Designing a nanobody against a DUF5678 domain-containing protein

The target is a DUF5678 domain-containing protein from a Clostridia bacterium: MAWVTTEFEGGGKVMAVELTAVQKARKVQFANRRWFDDHLDELIAKYPGQVIAVHGDNVVAISSSNALRPEVQYREVVEQVQGKYDLDEVMITMVNREPVWNVWFPKKAE

The starting nanobody, numbered sequentially along its chain: EVQLVESGGGLVQAGGSLRLSCAASGSLFGVVLMGWYRQAPGKQRVVVASILTDGDASYSNSVKGRFTISRDNAKNTVYLQMNSLKPEDTAVYYCWLIKMYKGAYWGQGTQVTVSS

Folding the sequences together gives this model.
């Protein structure tokens, strides 16, 4: 069992600690999310509406078609990565932007 | 925030059965896949079973015919019925789910120990 003690406030001291498996997975997933966000326009152009898996600054799995239901696409990608990557260290997501509303199209009261 | 709470683990003799439960709560909008994942001592975590929202299930080869995943959508609960247990099934079992745009969520796990 590894012990972890960290300081996250700016200007504080940084202690050298061994990360737990959970904290390691969080660090890996943060990197995966950052890479995905940094490359989102390119990914949308290549894999519009498909589900992908991201690991190590790479796309390591891709669903077979954006015509499949999202649930089926997610399962395809899980099946491609399991046994090859730790699932809590792989980012699995649909490639598109989340829906957003802006001020020019205000939502009507229900 | 999603919360996943596993239960039903324990010690059982080889050939025995256990039923695991996983109650999901919190923000469950956009869940597309749920399943069970296990980690044996010194080994990587591996998917055991997954289930779609309509009940369509998939299994690893090592558990096919012995384990059954099911879900109760009204209770937001997923089950793993484990029959014909073997010592090699000894692991921490984690419930997991995936939300469409948010990624995967995991529970704390429940220990299953199969003695010979």
């Amino acid at each position: 069992m590894a012990w972890v003690t960290t300081e996250f406030e700016g200007g504080g001291k940084v202690m050298a600690v061994e990360l737990t498996a959970v904290q390691k997975a969080r660090k890996v997933q943060f990197a995966n999310r950052r890479w995905f966000d940094d490359h989102l326009d390119e990914l949308i152009a290549k894999y519009p509406g498909q589900v992908i898996a991201v690991h190590g600054d790479n796309v390591v799995a891709i669903s077979s078609s954006n015509a499949l239901r999202p649930e089926v696409q997610y399962r395809e990608v899980v099946e491609q990565v399991q046994g090859k990557y730790d699932l809590d260290e792989v980012m699995i997501t649909m490639v598109n932007r989340e829906p957003v509303w802006n001020v020019w199209f205000p939502k009507k009261a229900e | 925030e999603v919360q996943l709470v596993e239960s039903g683990g324990g010690l059982v003799q080889a050939g025995g059965s256990l039923r695991l439960s996983c109650a999901a709560s919190g923000s469950l909008f956009g869940v597309v896949l749920m399943g069970w994942y296990r980690q044996a001592p010194g080994k990587q975590r591996v998917v055991v079973a997954s289930i779609l929202t309509d009940g369509d299930a998939s299994y690893s080869n090592s558990v096919k015919g012995r384990f059954t995943i099911s879900r109760d959508n009204a209770k937001n609960t997923v089950y793993l019925q484990m029959n014909s247990l073997k010592p090699e099934d000894t692991a921490v079992y984690y419930c997991w789910l995936i939300k469409m745009y948010k990624g995967a969520y995991w529970g704390q796990g429940t220990q299953v120990t199969v003695s010979s």

Nothing here was measured in a laboratory, and every structure and effect on binding is a model's prediction.

1. What happens if the binder takes L to V at position 33, S to F at 58 and M to K at 100? Predicted binding is far weaker, with no reliable pose. L33 lay against target Y74, R75 and V78, S58 hydrogen-bonded to target E79, and M100 touched target P70, Y74 and M94. Lost reach, a lost hydroxyl or a charge in nonpolar surroundings could each be responsible.

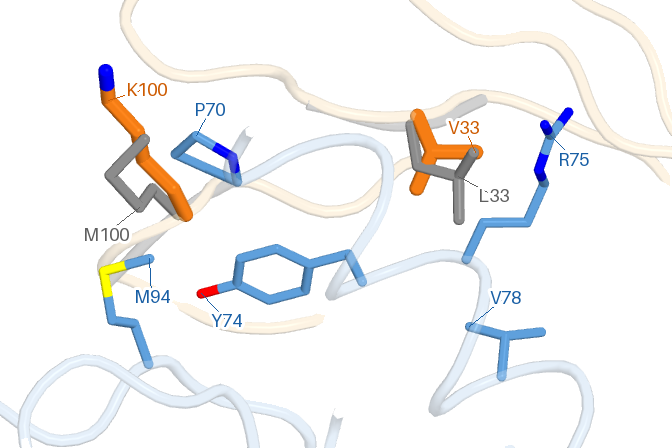
Binder substitutions M to K at 100 and L to V at 33 are overlaid on the earlier pose, with old side chains gray, new ones orange and target P70, Y74, R75, V78 and M94 blue. Throughout, dashed lines are the polar contacts of just the one model drawn; some don't hold up in repeat predictions, and the text doesn't count them.

2. How does the starting design take V to I at position 32, M to L at 100 and Y to R at 101? This variant falls far behind in the prediction, and its placement is uncertain. Binder V32 rested on target E71 and Y74, while Y101 covered target M94, N96 and E98. Replacing that ring is the boldest change, but the other substitutions may contribute.

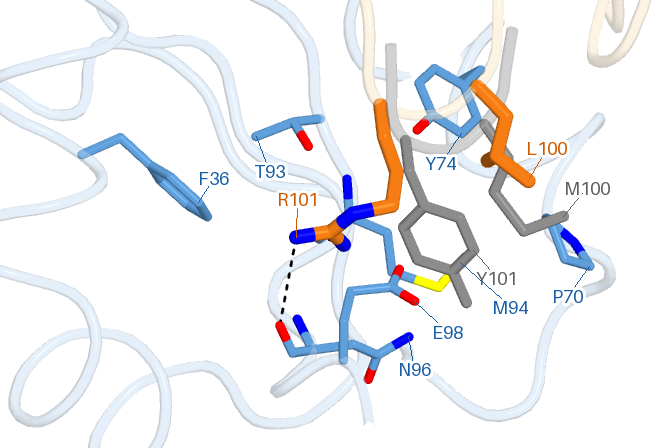
Y to R at 101 and M to L at 100, with target P70, Y74, M94, N96 and E98.

3. What about L to Y at position 52, T to S at 53 and K to L at 102? Together they are predicted to be strongly deleterious, and no dependable complex emerges. In CDR2, binder L52 leaned on target E71 and R75, and T53 hydrogen-bonded to E71. In CDR3, K102 formed a salt bridge with target E98, which leucine cannot do.

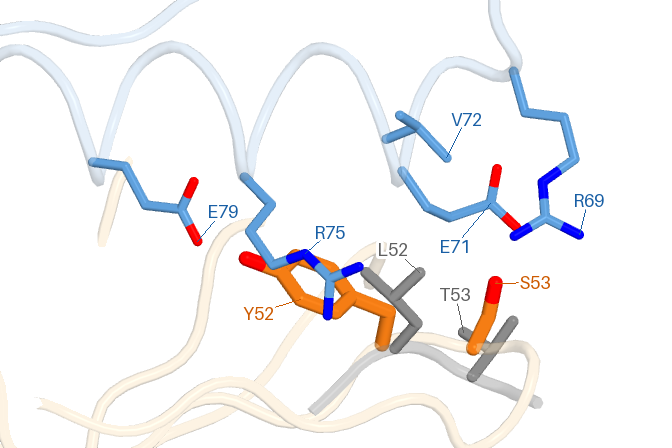
L to Y at 52 and T to S at 53, overlaid on the earlier pose near target E71, V72 and R75.

4. And T to S at position 53 alone? Predicted binding is stronger, and this becomes the working design. Serine keeps the hydrogen bond to target E71 and adds one from its backbone, perhaps because shedding a methyl group lets the loop settle closer. Binder F29 also meets target W101. The previous loss therefore probably involved position 52, 102 or both.

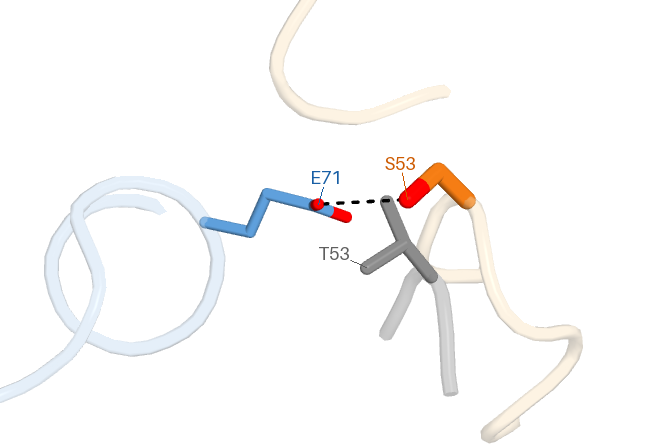
T to S at 53, beside target E71.

5. What does A to I at position 104 do? It is predicted to be beneficial and joins the working design. This CDR3 alanine had no lasting contact, whereas isoleucine reaches target L87. A longer hydrocarbon side chain plausibly shields more of that leucine from water.

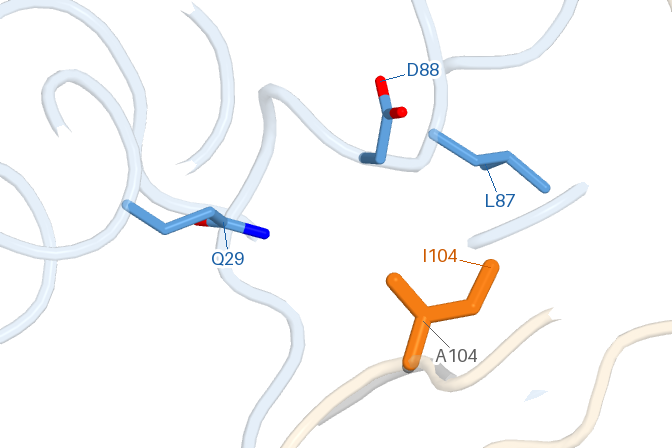
A to I at 104, with target Q29, L87 and D88.

6. Does D to S at position 56 matter? The substitution is predicted to be neutral and is set aside. The salt bridge to target R75 becomes an ordinary hydrogen bond, and the bond from the binder's backbone remains. A negative charge seems dispensable here.

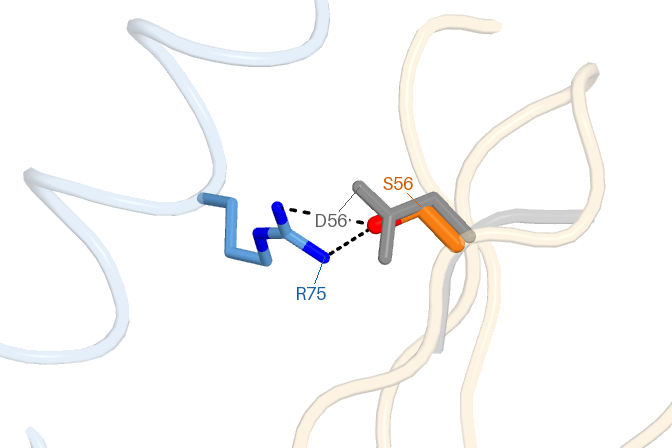
D to S at 56, beside target R75.

7. What follows from G to L at position 103? Predicted binding is about the same, so the working design stands. Leucine touches target Q29, where glycine had no stable partner. The pose moves, and the backbone of binder Y101 bonds to target Y74. Why these additions bring no gain is unclear.

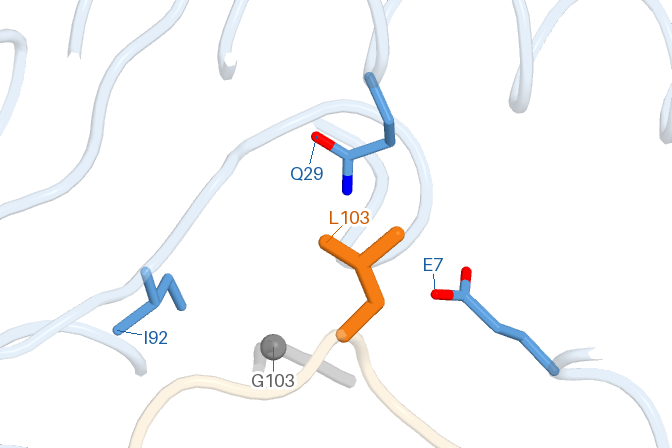
G to L at 103, with target E7, Q29 and I92.

8. Would G to N at position 30 make a difference? The prediction is essentially unchanged, and glycine stays. Neither residue holds a contact with the target, so this CDR1 position probably contributes little directly.

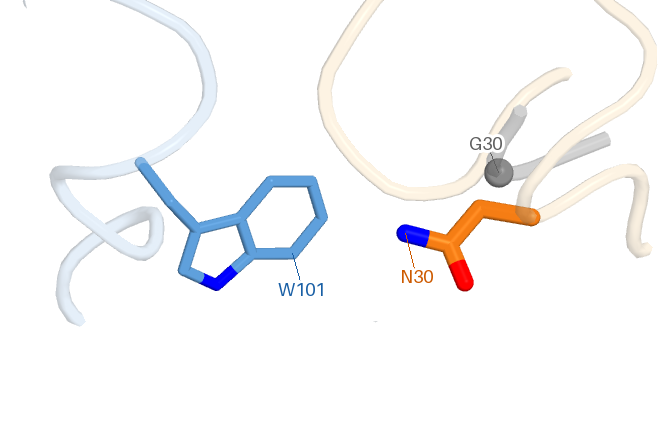
G to N at 30, with target W101.

9. How do S to R at position 50, L to F at 52 and I to F at 104 fare? They come out far behind in the prediction, without a credible pose. Binder S50 only grazed target R75, and an arginine there could repel it. The new rings might also crowd the spaces that L52 filled by target E71 and R75, and I104 by target L87.

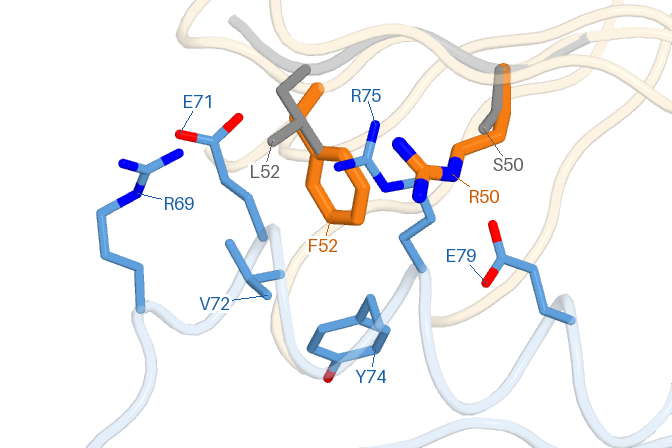
L to F at 52 and S to R at 50, overlaid on the earlier pose near target E71, V72, Y74 and R75.

10. What if the changes are L to N at position 33, S to T at 50 and D to N at 56? Predicted binding is much weaker. Binder L33 pressed against target R75 and V78, but asparagine only brushes that helix. T50 remains marginal, and N56 still hydrogen-bonds to R75. The pose shifts, and binder Y37 leaves target L87. Since position 56 already tolerated losing its charge, the polar residue at 33 is the likeliest suspect, though it is not tested alone.

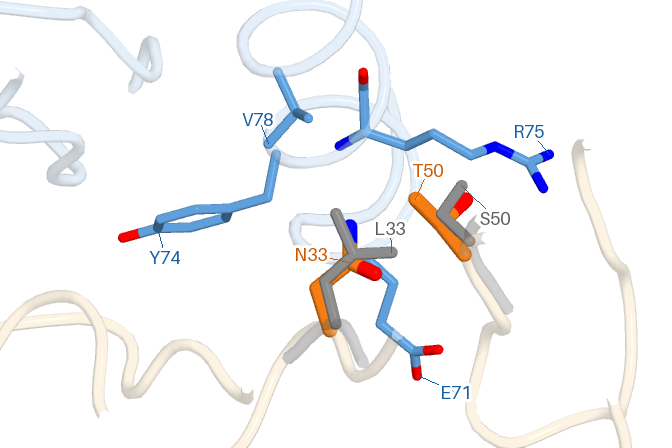
L to N at 33 and S to T at 50, with target E71, Y74, R75 and V78.

11. What comes of combining L to I at position 33, D to S at 56 and G to L at 103? The variant comes out ahead in the prediction and becomes the working design. Binder I33 keeps target R75 but gives up V78, which binder W96 now covers. S56 hydrogen-bonds to R75, L103 nestles against target Q29, F30 and M91, and binder L52 gains target V72. The substitutions at 56 and 103 were each neutral alone, so the benefit may come from I33 or from the combination.

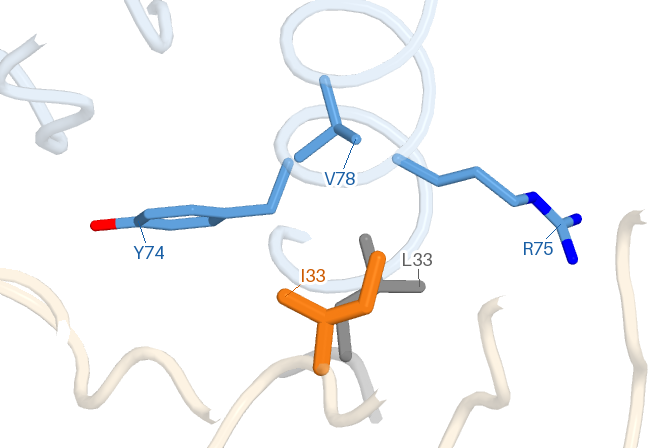
L to I at 33, with target Y74, R75 and V78.

12. Where do S to D at position 56, K to Y at 99 and Y to I at 101 lead? They are predicted to be highly deleterious, leaving no trustworthy pose. Aspartate served at 56 before, and binder K99 had no regular partner. Suspicion falls mainly on losing Y101, whose broad ring lay along target M94, N96, E98 and P99, although a new ring at 99 could also disturb the loop.

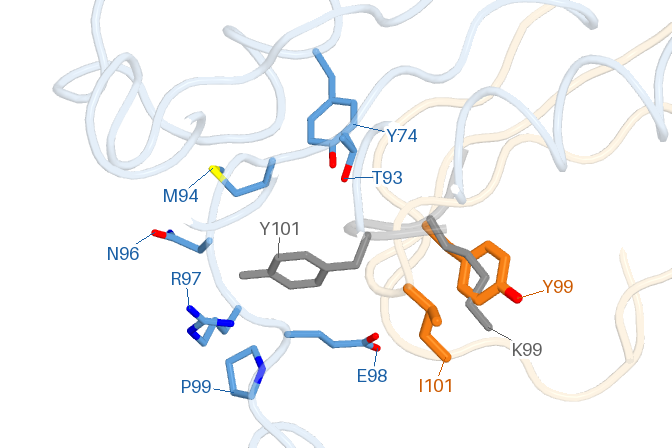
Y to I at 101 and K to Y at 99, overlaid on the earlier pose near target M94, N96, E98 and P99.

13. What is the effect of F to M at position 29, I to V at 33 and L to F at 103? Predicted binding is weaker, and the variant is dropped. Binder position 29 has no persistent contact before or after. V33 adds target Y74, and F103 adds target R33, but binder I98 loses target I92 and binder R45 packs less against target D88. These contacts do not single out a cause.

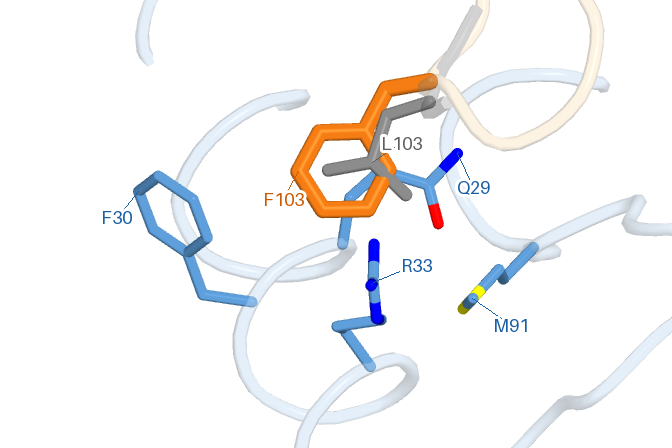
L to F at 103, with target Q29, F30, R33 and M91.

14. What does L to V at position 52 do by itself? The variant lands far behind in the prediction and cannot be placed with confidence. Leucine spanned target E71, V72 and R75, and the shorter valine probably cannot. Variants with aromatic rings here also lost heavily, though alongside other changes, which suggests a need for leucine's particular shape.

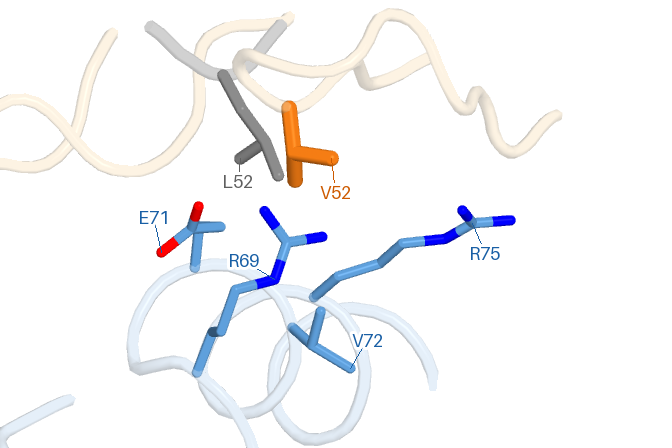
L to V at 52, with target R69, E71, V72 and R75.

15. How does CDR3 respond to Y to N at position 101, K to A at 102 and L to G at 103? Predicted binding weakens sharply. The binder loses its ring against target M94 through P99, its salt bridge to target E98 and its leucine against target Q29, F30 and M91. In the shifted pose, binder N101 bonds backbone to backbone with target W101, apparently a poor exchange for those side chains.

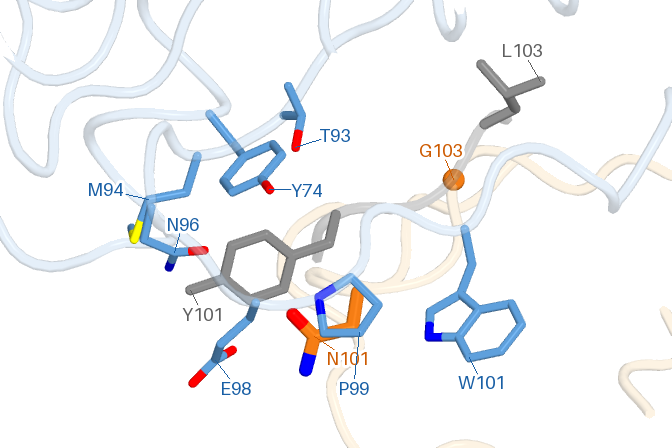
Y to N at 101 and L to G at 103, with target M94, N96, E98, P99 and W101.

16. What about I to G at position 104? This is predicted to be severely deleterious. The contact with target L87 disappears, and glycine may also loosen the loop. Together with the earlier gain over alanine, this suggests that the isoleucine provides useful hydrophobic packing.

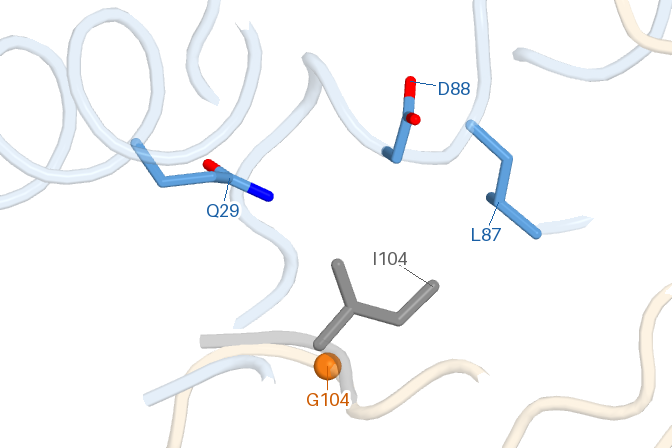
I to G at 104, with target Q29, L87 and D88.

17. What results from S to T at position 53, M to N at 100 and L to G at 103? Predicted binding is far weaker, so the working design is kept. Binder T53 lacks serine's backbone bond to target E71. N100 trades packing on target P70 for hydrogen bonds to target Y74 and M94, and G103 makes no lasting contact. The pose changes, and binder K102 loses target E98. The new polar bonds apparently do not offset these losses.

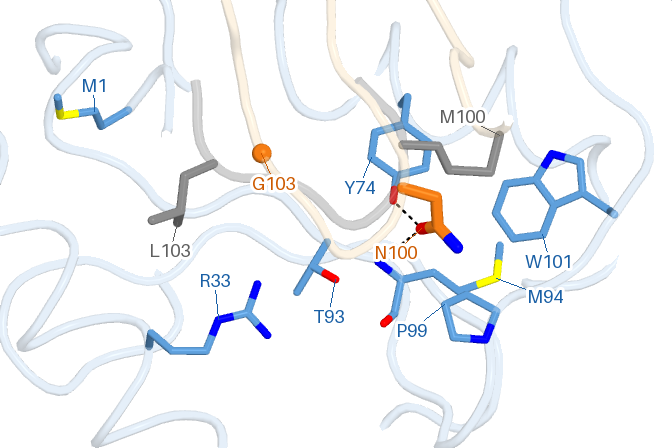
M to N at 100 and L to G at 103, with target R33, Y74, M94 and P99.

The best design overall is variant 11, with L to I at position 33, T to S at 53, D to S at 56, G to L at 103 and A to I at 104. Its predicted binding is far stronger than that of the start, and its interface is modelled with confidence.

Its sequence is: EVQLVESGGGLVQAGGSLRLSCAASGSLFGVVIMGWYRQAPGKQRVVVASILSDGSASYSNSVKGRFTISRDNAKNTVYLQMNSLKPEDTAVYYCWLIKMYKLIYWGQGTQVTVSS

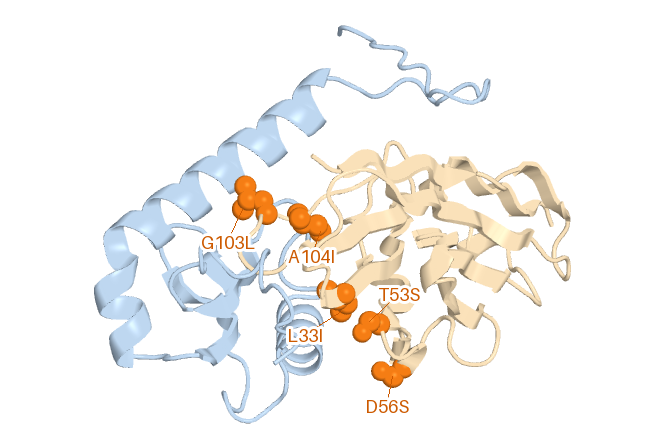
The final complex, with the target pale blue, the binder pale orange and side chains that differ from the start as orange spheres.

What does this target want from a binder? Along the target helix from P70 to E79, the predictions favor aliphatic side chains bordered by small polar ones. The clearest preferences are for binder L52 against target E71, V72 and R75, and for S53 bonding to target E71. Binder V32, I33 and M100 add packing on this helix, while position 56 can meet target R75 with either serine or aspartate.

Beyond the helix, the predictions favor binder I104 on target L87, and the best design keeps Y101 along target M94 through P99, K102 opposite target E98 and L103 against target Q29, F30 and M91. Binder Y37, R45, V47, D54, W96, I98 and W106 also make contacts but were never varied.

The predictions argue most directly against valine at binder position 52 and glycine at 104. With less certainty, because these changes came in groups, they also disfavor rings at 52, polar residues at 33 or 100, arginine at 50, and giving up Y101 or K102.